# A nanobody interface with a Paenibacillus NUDIX hydrolase

The target was a NUDIX hydrolase from Paenibacillus: MQTRAVKVVAIHNNKLVIVKQFREGKRKFTYELPGGRIEHAEQPRQGALRELSEETGLIAGSLKELGTYRVANNPVVVTLYFTDHIIRQQQQHLDNDEQIYVLYVNVDDALKYVGNGTWPDVRLGIGLILARAKGLI

The starting nanobody, numbered sequentially rather than by an antibody scheme: QVQLVESGGGLVQVGGSLRLSCVVSGSIPYNFLMGWYRQAPGKRREMVADISNKGRTDYAGSVKGRFTISRDNAKKTSYLQMNNVKPEDTGVYYCRLISTGDYWGQGTQVTVSS

In silico complex, binder last:
């Protein structure tokens, strides 16, 4: 069975949206793009909008697909999206055990942290590379 | 509305200790992250440490083992205990609160002298 996930490179007020999340399994905070698993029969685009809203409160008016990636020997497929069209902001809607905090960061700073290994999440790095290559950031 | 006031900055000798405090006033949601950032002259502001409302902590690699962040939820106060300070710890230290909003204090100067 293949697990499907989504991640969003979101720009709001000229800042990159990062979620700082406490991962109980690792017992530490991570810095990631907003996103998560796609629900039952959910299309990836719908899942990306839902996860962005739930984790950050941001409502996007449009999404551009950046690409779909698979990690070798891992049943997870990740579809990456981009948006710079946030139309509304509301409260987060987190599960009871989630500790997710929204950071708004300068894109060049984020690229620095990705480049020097401070923010090692691969999907964040690939998302930023793809968005830069397409001229979106 | 939400205000953050830092205190405890000043001059400290290399190898010494200093304790910074940040008091939060105003109404804030329960789910928040309190942090300390610093800015050296000519550099961008960088994260030093933060702590969640549930006590989970995170530290920059350059301060691990030397600095300790803590909080007193009843007093709405975050503390940064700085031990074994180094010249590179010199800078303006800012308190930050992340919740539904993103709030910063005005900063307090820390100067490490030999």
């Amino acid at each position: 069975m293949q697990t499907r996930a989504v991640k969003v490179v979101a720009i709001h007020n000229n800042k990159l949206v990062i979620v700082k999340q406490f991962r109980e399994g690792k017992r530490k905070f991570t810095y990631e793009l907003p996103g998560g698993r796609i629900e039952h029969a959910e299309q990836p685009r719908q899942g990306a909008l839902r996860e962005l809203s739930e984790e950050t409160g941001l409502i996007a008016g449009s999404l551009k697909e950046l690409g779909t990636y698979r990690v070798a020997n891992n049943p997870v497929v990740v579809t990456l999206y981009f948006t710079d069209h946030i139309i509304r902001q509301q409260q987060q809607h987190l599960d009871n055990d989630e500790q997710i905090y929204v950071l708004y960061v300068n894109v060049d700073d984020a690229l620095k942290y990705v480049g020097n290994g401070t923010w090692p999440d691969v999907r964040l790095g690939i998302g930023l590379i793809l968005a830069r290559a397409k001229g979106l950031i | 509305q939400v205000q953050l006031v830092e205190s405890g900055g000043g001059l400290v000798q290399v190898g010494g200790s200093l304790r910074l405090s940040c008091v939060v006033s105003g109404s804030i949601p329960y789910n928040f992250l309190m942090g300390w950032y610093r800015q050296a002259p000519g550099k961008r502001r960088e994260m030093v440490a933060d702590i969640s409302n549930k006590g989970r902590t995170d530290y920059a690699g350059s301060v691990k083992g030397r600095f300790t962040i803590s909080r007193d939820n009843a007093k709405k106060t975050s503390y940064l205990q700085m031990n074994n300070v180094k010249p590179e710890d010199t800078g303006v230290y800012y308190c930050r609160l992340i919740s539904t909003g993103d709030y910063w204090g005005q900063g307090t100067q820390v100067t490490v002298s030999s």

All structures and binding changes were predicted computationally, and none was confirmed by measurement.

## CDR2 and the target surface around Lys20 and Phe29

Trial 1 gave the binder tyrosine in place of Phe32 in CDR1 and, in CDR2, phenylalanine in place of Ser52 and tyrosine in place of Asn53. Phe32 had grazed target Tyr101, while Ser52 and Asn53 had hydrogen-bonded to target Gln99 and Tyr101, respectively. Predicted binding was greatly reduced from the start, and no reliable pose emerged. Two rings probably could not fit where small polar groups had sat.

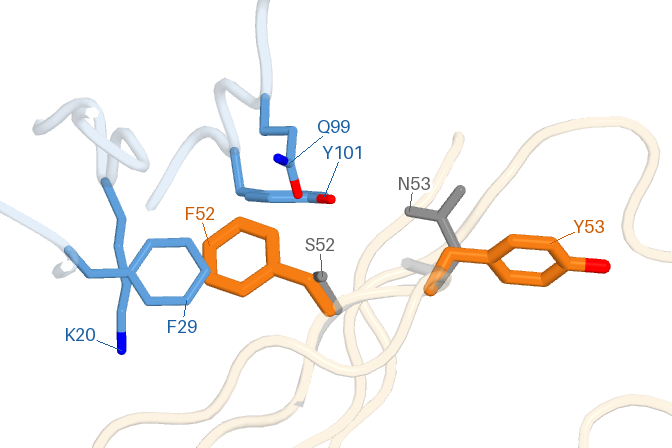
Phenylalanine 52 and tyrosine 53 overlaid on the earlier pose near target Gln99 and Tyr101, with old side chains gray, new ones orange and target residues blue. In every panel, a dashed line is a polar contact in that particular model; the description keeps to bonds found in a majority of the models.

Trial 2 put tyrosine in place of Arg56 in CDR2 and asparagine in place of Thr100 in CDR3. Arg56 had rested against target Phe22 and Phe29 and formed a salt bridge with Glu24; Thr100 had only brushed target Gln89. Computed binding went up, making this the running best. Tyr56 lay against target Phe22, Phe29 and Gln99, Asn100 met target Gln91, and binder Leu33 gained contact with Phe29. An aromatic ring may have suited the two phenylalanines enough to offset the lost salt bridge, though either substitution could have supplied the gain.

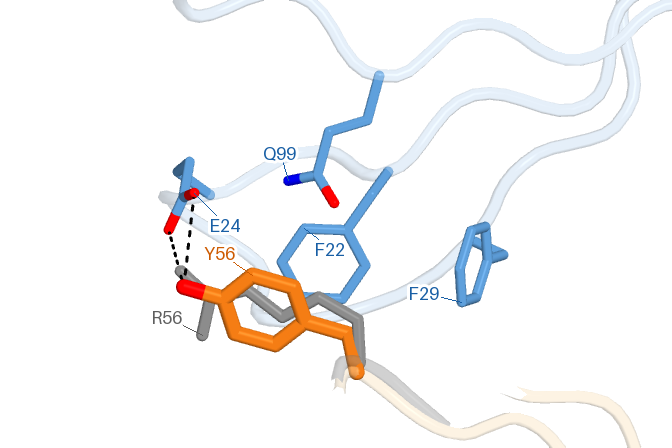
Tyrosine in place of Arg56, beside target Phe22, Glu24, Phe29 and Gln99.

Trial 3 introduced tyrosine in place of Asp58 in CDR2 and tryptophan in place of Arg96 in CDR3. Asp58 had formed a salt bridge with target Lys20, touched Phe29 and hydrogen-bonded to Tyr31; Arg96 had skimmed target Leu103. The variant ranked far worse than the running best and could not be placed with confidence. Losing the charge pair, adding bulk, or both may have been responsible.

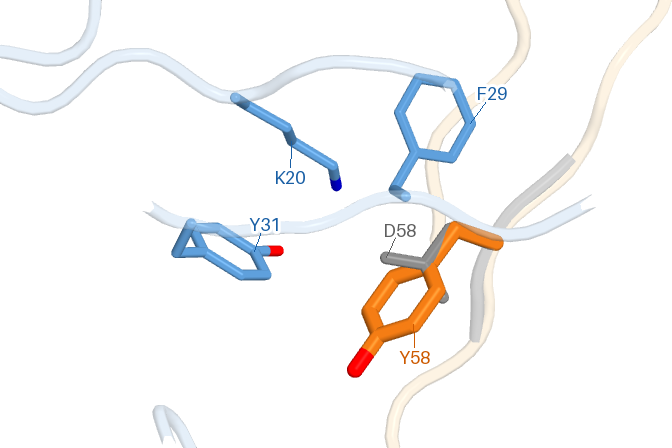
Tyrosine in place of Asp58, overlaid on the earlier pose near target Lys20, Phe29 and Tyr31.

Trial 4 used arginine in place of Lys54 and glutamate in place of Asp58, both in CDR2. Lys54 had touched target Gln99 and hydrogen-bonded to the Asn96 backbone, while Asp58 had engaged target Lys20, Phe29 and Tyr31. The pair was predicted to be deleterious. Both new residues kept the same partners, so their contacts did not readily explain the loss, although binder framework Arg44 now sat near the like-charged target Lys112.

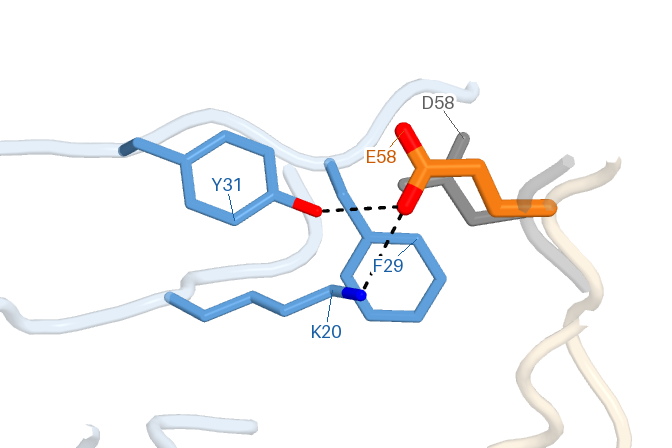
Glutamate in place of Asp58, with target Lys20, Phe29 and Tyr31.

Trial 5 combined tyrosine in place of Phe32, glutamate in place of Asp58 and, in CDR3, leucine in place of Gly101. Phe32 had grazed target Tyr101, Asp58 had paired with target Lys20, and Gly101 had lacked a steady partner. Predicted binding was improved, and all three substitutions entered the running best. Tyr32 and Leu101 only brushed target Tyr101 and Gln89, respectively. Glu58 kept the salt bridge and the Phe29 contact but lacked the bond to target Tyr31. Elsewhere, binder Asn31, Ser52 and Asn53 gained contacts with target Leu94, Phe29 and Gln99, in that order. The loops may have settled more snugly, but no single substitution could be credited, and Glu58 had also been part of the preceding loss.

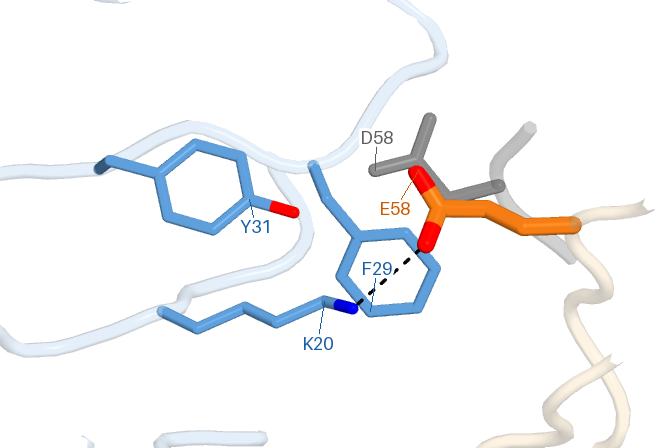
Target Lys20, Phe29 and Tyr31 around glutamate in place of Asp58.

Trial 6 put phenylalanine in place of Tyr32, arginine in place of Tyr56 and aspartate in place of Glu58. Tyr32 had skimmed target Tyr101, Tyr56 had lain against target Phe22 and Phe29 while hydrogen-bonding to Glu24, and Glu58 had paired with target Lys20. Computed binding went down sharply. Phe32 still grazed Tyr101, and Asp58 kept the salt bridge. Arg56 paired with Glu24 but also approached target Arg27, so repulsion may have contributed, along with contacts lost by binder Asn31 and Ser52.

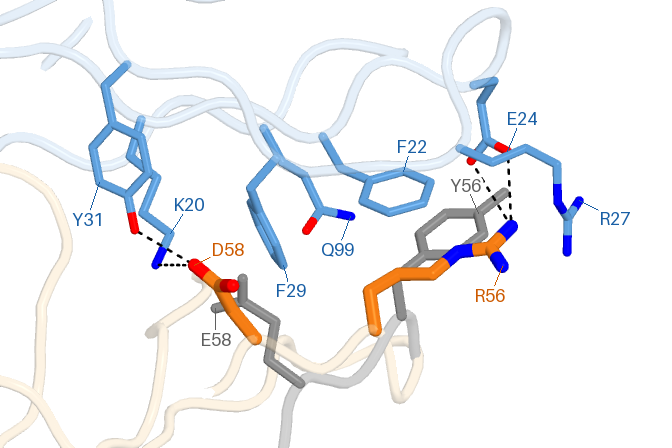
Arginine in place of Tyr56 and aspartate in place of Glu58, near target Lys20, Glu24, Arg27 and Phe29.

Trial 7 brought arginine in place of Ser52 and methionine in place of Asn53. Ser52 had nestled against target Phe29 and Tyr101 and bonded to Gln99; Asn53 had hydrogen-bonded to target Gln99 and Tyr101. The change was predicted to be strongly deleterious, leaving no dependable pose. As in trial 1, larger side chains probably crowded this closely fitted stretch.

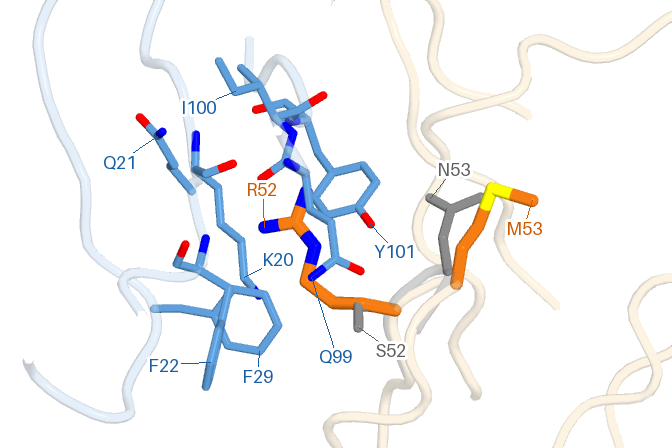
Arginine 52 and methionine 53 overlaid on the earlier pose, among target Phe29, Gln99 and Tyr101.

Trial 8 placed serine in place of Glu58 and valine in place of Ile98 in CDR3. Glu58 had engaged target Lys20 and Phe29, and Ile98 had leaned on target Leu103. Predicted binding was greatly reduced. Both shorter side chains scarcely reached those partners, suggesting a cost from losing the salt bridge, the hydrophobic contact, or both.

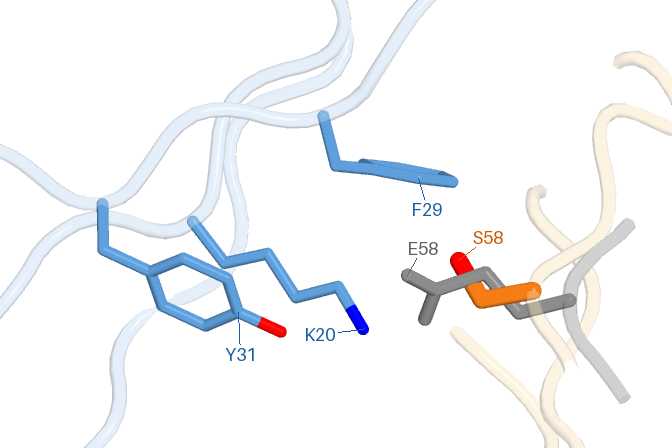
Serine in place of Glu58, with target Lys20, Phe29 and Tyr31.

Trial 9 tested lysine in place of Tyr32, which had grazed target Tyr101, and valine in place of Tyr56, which had contacted target Phe22, Glu24 and Phe29. It ranked far below the running best. Lys32 remained peripheral, Val56 kept both phenylalanines but lost Glu24, and binder Asn31 lost several contacts. Valine's short reach and a disturbed CDR1 were both plausible causes.

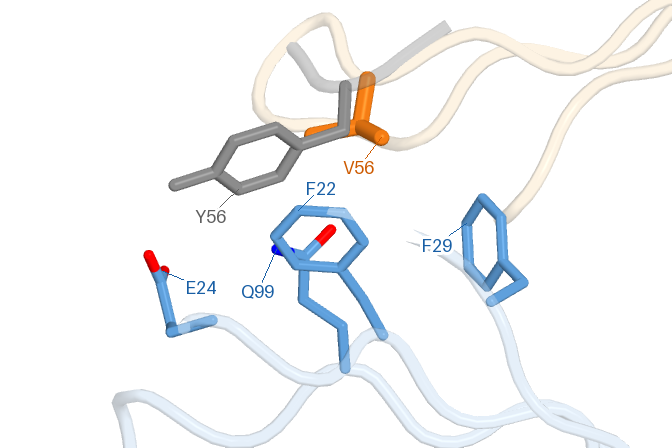
Valine in place of Tyr56, beside target Phe22, Glu24 and Phe29.

## CDR1, CDR3 and the target stretch from Gln89 to Tyr104

Trial 10 put phenylalanine in place of Tyr30 in CDR1 and methionine in place of Ser99 in CDR3. Tyr30 had hydrogen-bonded to the backbone of target Gln92 and Leu94; Ser99 had shared a backbone hydrogen bond with target Val102. Computed binding fell steeply. Met99 kept that bond, but Phe30 had no stable contact, and neighbouring Asn31 lost three partners. The tyrosine hydroxyl may have anchored CDR1, though a cost from methionine could not be excluded.

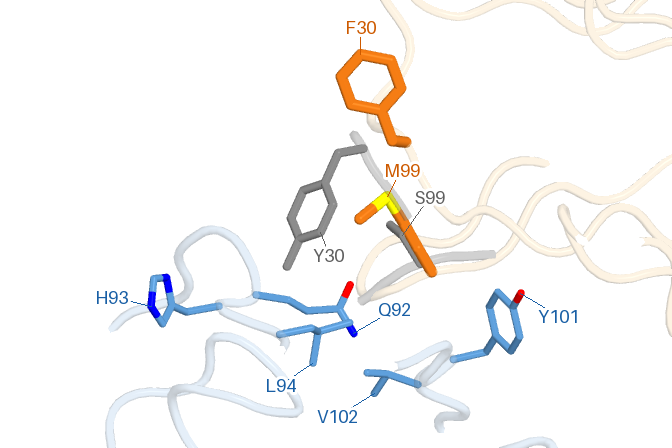
Phenylalanine in place of Tyr30 and methionine in place of Ser99, near target Gln92, Leu94 and Val102.

Trial 11 introduced leucine in place of Asn31, isoleucine in place of Leu33 and threonine in place of Asn100. Asn31 had hydrogen-bonded to target Gln92 and the Ile100 backbone, and Leu33 had touched target Lys20, Phe29 and Tyr101. Asn100 had bonded to the backbone of target Thr56 and Gln90. Predicted binding was much reduced, with no credible pose. Leucine's side chain could not replace an amide's hydrogen bonds, and the two β-branched residues may have fitted poorly.

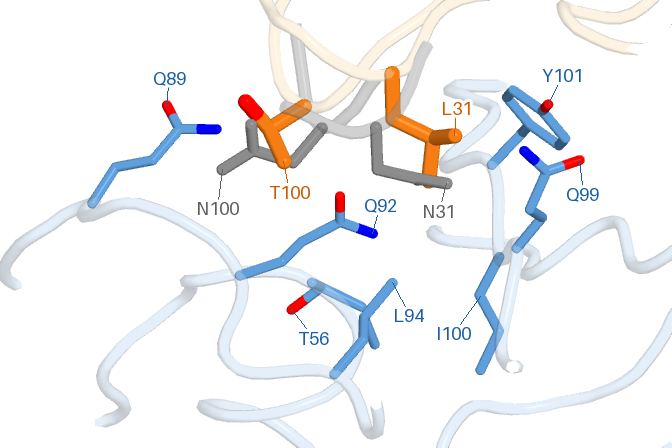
Leucine in place of Asn31 and threonine in place of Asn100, with target Thr56, Gln92 and Ile100.

Trial 12 used serine in place of Asn31 and glutamate in place of Ile98. Besides its hydrogen bonds, Asn31 had rested on target Leu94 and Tyr101; Ile98 had contacted target Leu103. The variant ranked far worse, and its pose was uncertain. Serine may have been too short to bridge the same partners, and a charge probably suited Leu103 poorly.

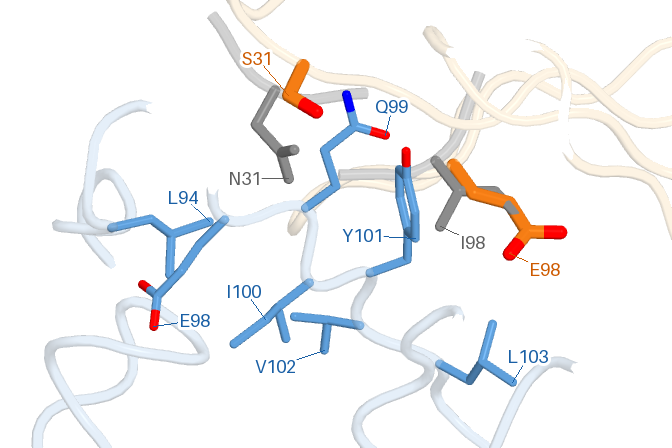
Serine in place of Asn31 and glutamate in place of Ile98, near target Leu94, Tyr101 and Leu103.

## The loops around target Gln99 and Tyr101

Trial 13 combined phenylalanine in place of Tyr30, isoleucine in place of Asn31 and phenylalanine in place of Tyr56. The old residues had hydrogen-bonded to the target: Tyr30 to Gln92 and Leu94, Asn31 to Gln92 and Ile100, and Tyr56 to Glu24. Computed binding went down. Phe30 had no steady partner, Ile31 lay against target Gln99 and Tyr101, and Phe56 kept its packing without the hydrogen bond. Nonpolar contact apparently did not repay the lost polar interactions.

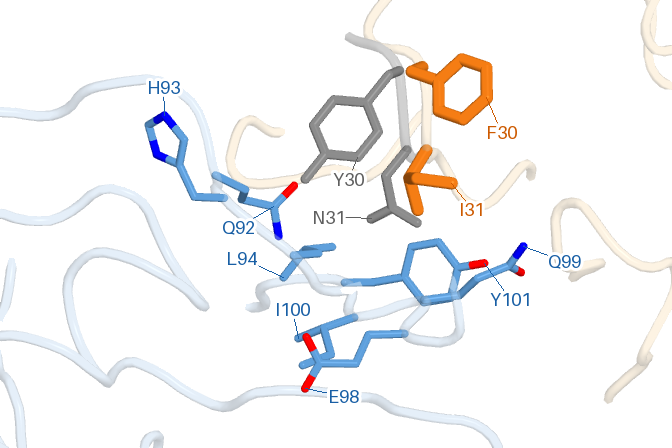
Phenylalanine in place of Tyr30 and isoleucine in place of Asn31, with target Gln92, Leu94, Gln99 and Tyr101.

Trial 14 put isoleucine in place of Tyr30, threonine in place of Asn53 and aspartate in place of Ser99. On the target, Tyr30 had bonded to Gln92 and Leu94, Asn53 to Gln99 and Tyr101, and Ser99 to Val102. The set was predicted to be strongly deleterious. None of the new residues held a steady contact. Even bonds made by the binder's backbone disappeared, suggesting that the loops had shifted.

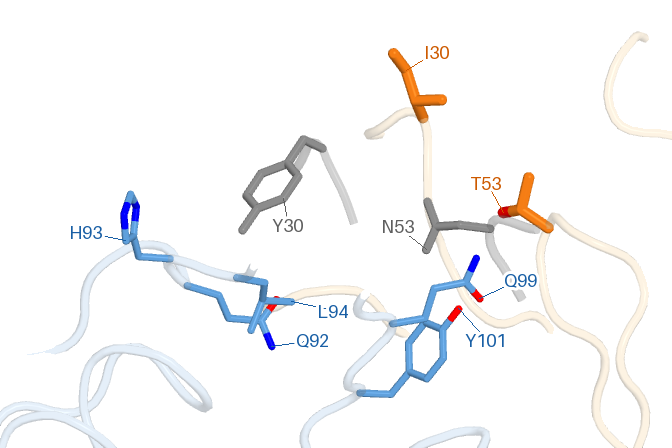
Isoleucine in place of Tyr30 and threonine in place of Asn53, near target Gln92, Leu94, Gln99 and Tyr101.

Trial 15 tested glycine in place of Ser52, which had contacted target Phe29, Gln99 and Tyr101, and leucine in place of Tyr56, which had engaged target Phe22, Glu24 and Phe29. Predicted binding was reduced. Gly52 only brushed the serine's partners, while Leu56 met target Phe22, Lys28 and Phe29 but not Glu24. Binder Asn53 and Lys54 lost their backbone bonds to target Gln99, consistent with a looser CDR2.

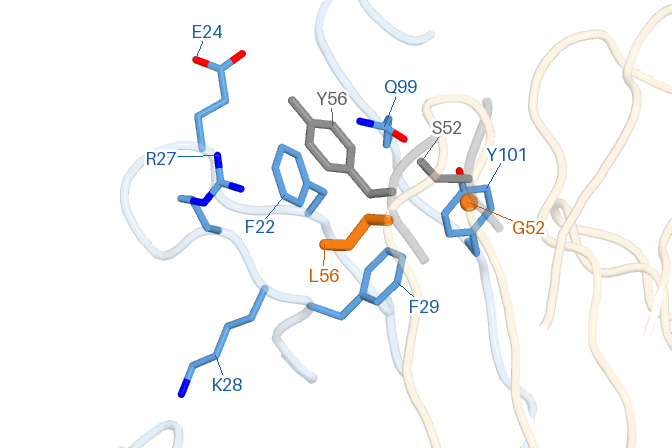
Glycine in place of Ser52 and leucine in place of Tyr56, among target Phe22, Lys28, Phe29 and Gln99.

## The whole interface

The best design overall came from trial 5 and carried Tyr32, Tyr56, Glu58, Asn100 and Leu101. It ranked far better than the start, and its interface was predicted with moderate confidence.

Its sequence was: QVQLVESGGGLVQVGGSLRLSCVVSGSIPYNYLMGWYRQAPGKRREMVADISNKGYTEYAGSVKGRFTISRDNAKKTSYLQMNNVKPEDTGVYYCRLISNLDYWGQGTQVTVSS

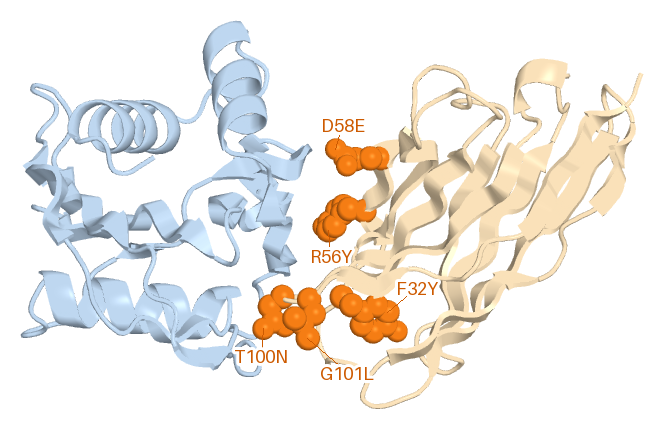
The final complex, with the target pale blue, the binder pale orange and side chains differing from the start as orange spheres.

Because substitutions always came in groups, preferences at single positions remained inferences. In CDR2, the predictions favored tyrosine at 56, offering a ring to target Phe22 and Phe29 and a hydroxyl to Glu24. They also favored an acidic residue at 58, which joined binder Asp50 in pairing with target Lys20, and compact, polar Ser52 and Asn53 beside target Gln99 and Tyr101.

In CDR1, they favored hydrogen-bonding Tyr30 and Asn31 facing the target's Gln92 loop, with hydrophobic Leu33 nearby. In CDR3, they favored isoleucine at 98 against target Leu103, Ser99 with its backbone bond to target Val102, and an amide at 100 able to reach the target backbone. The predictions argued against bulk at 52 and 53, losing the charge at 58, shortening or charging 98, and stripping the hydrogen-bonding groups from 30, 31 and 56.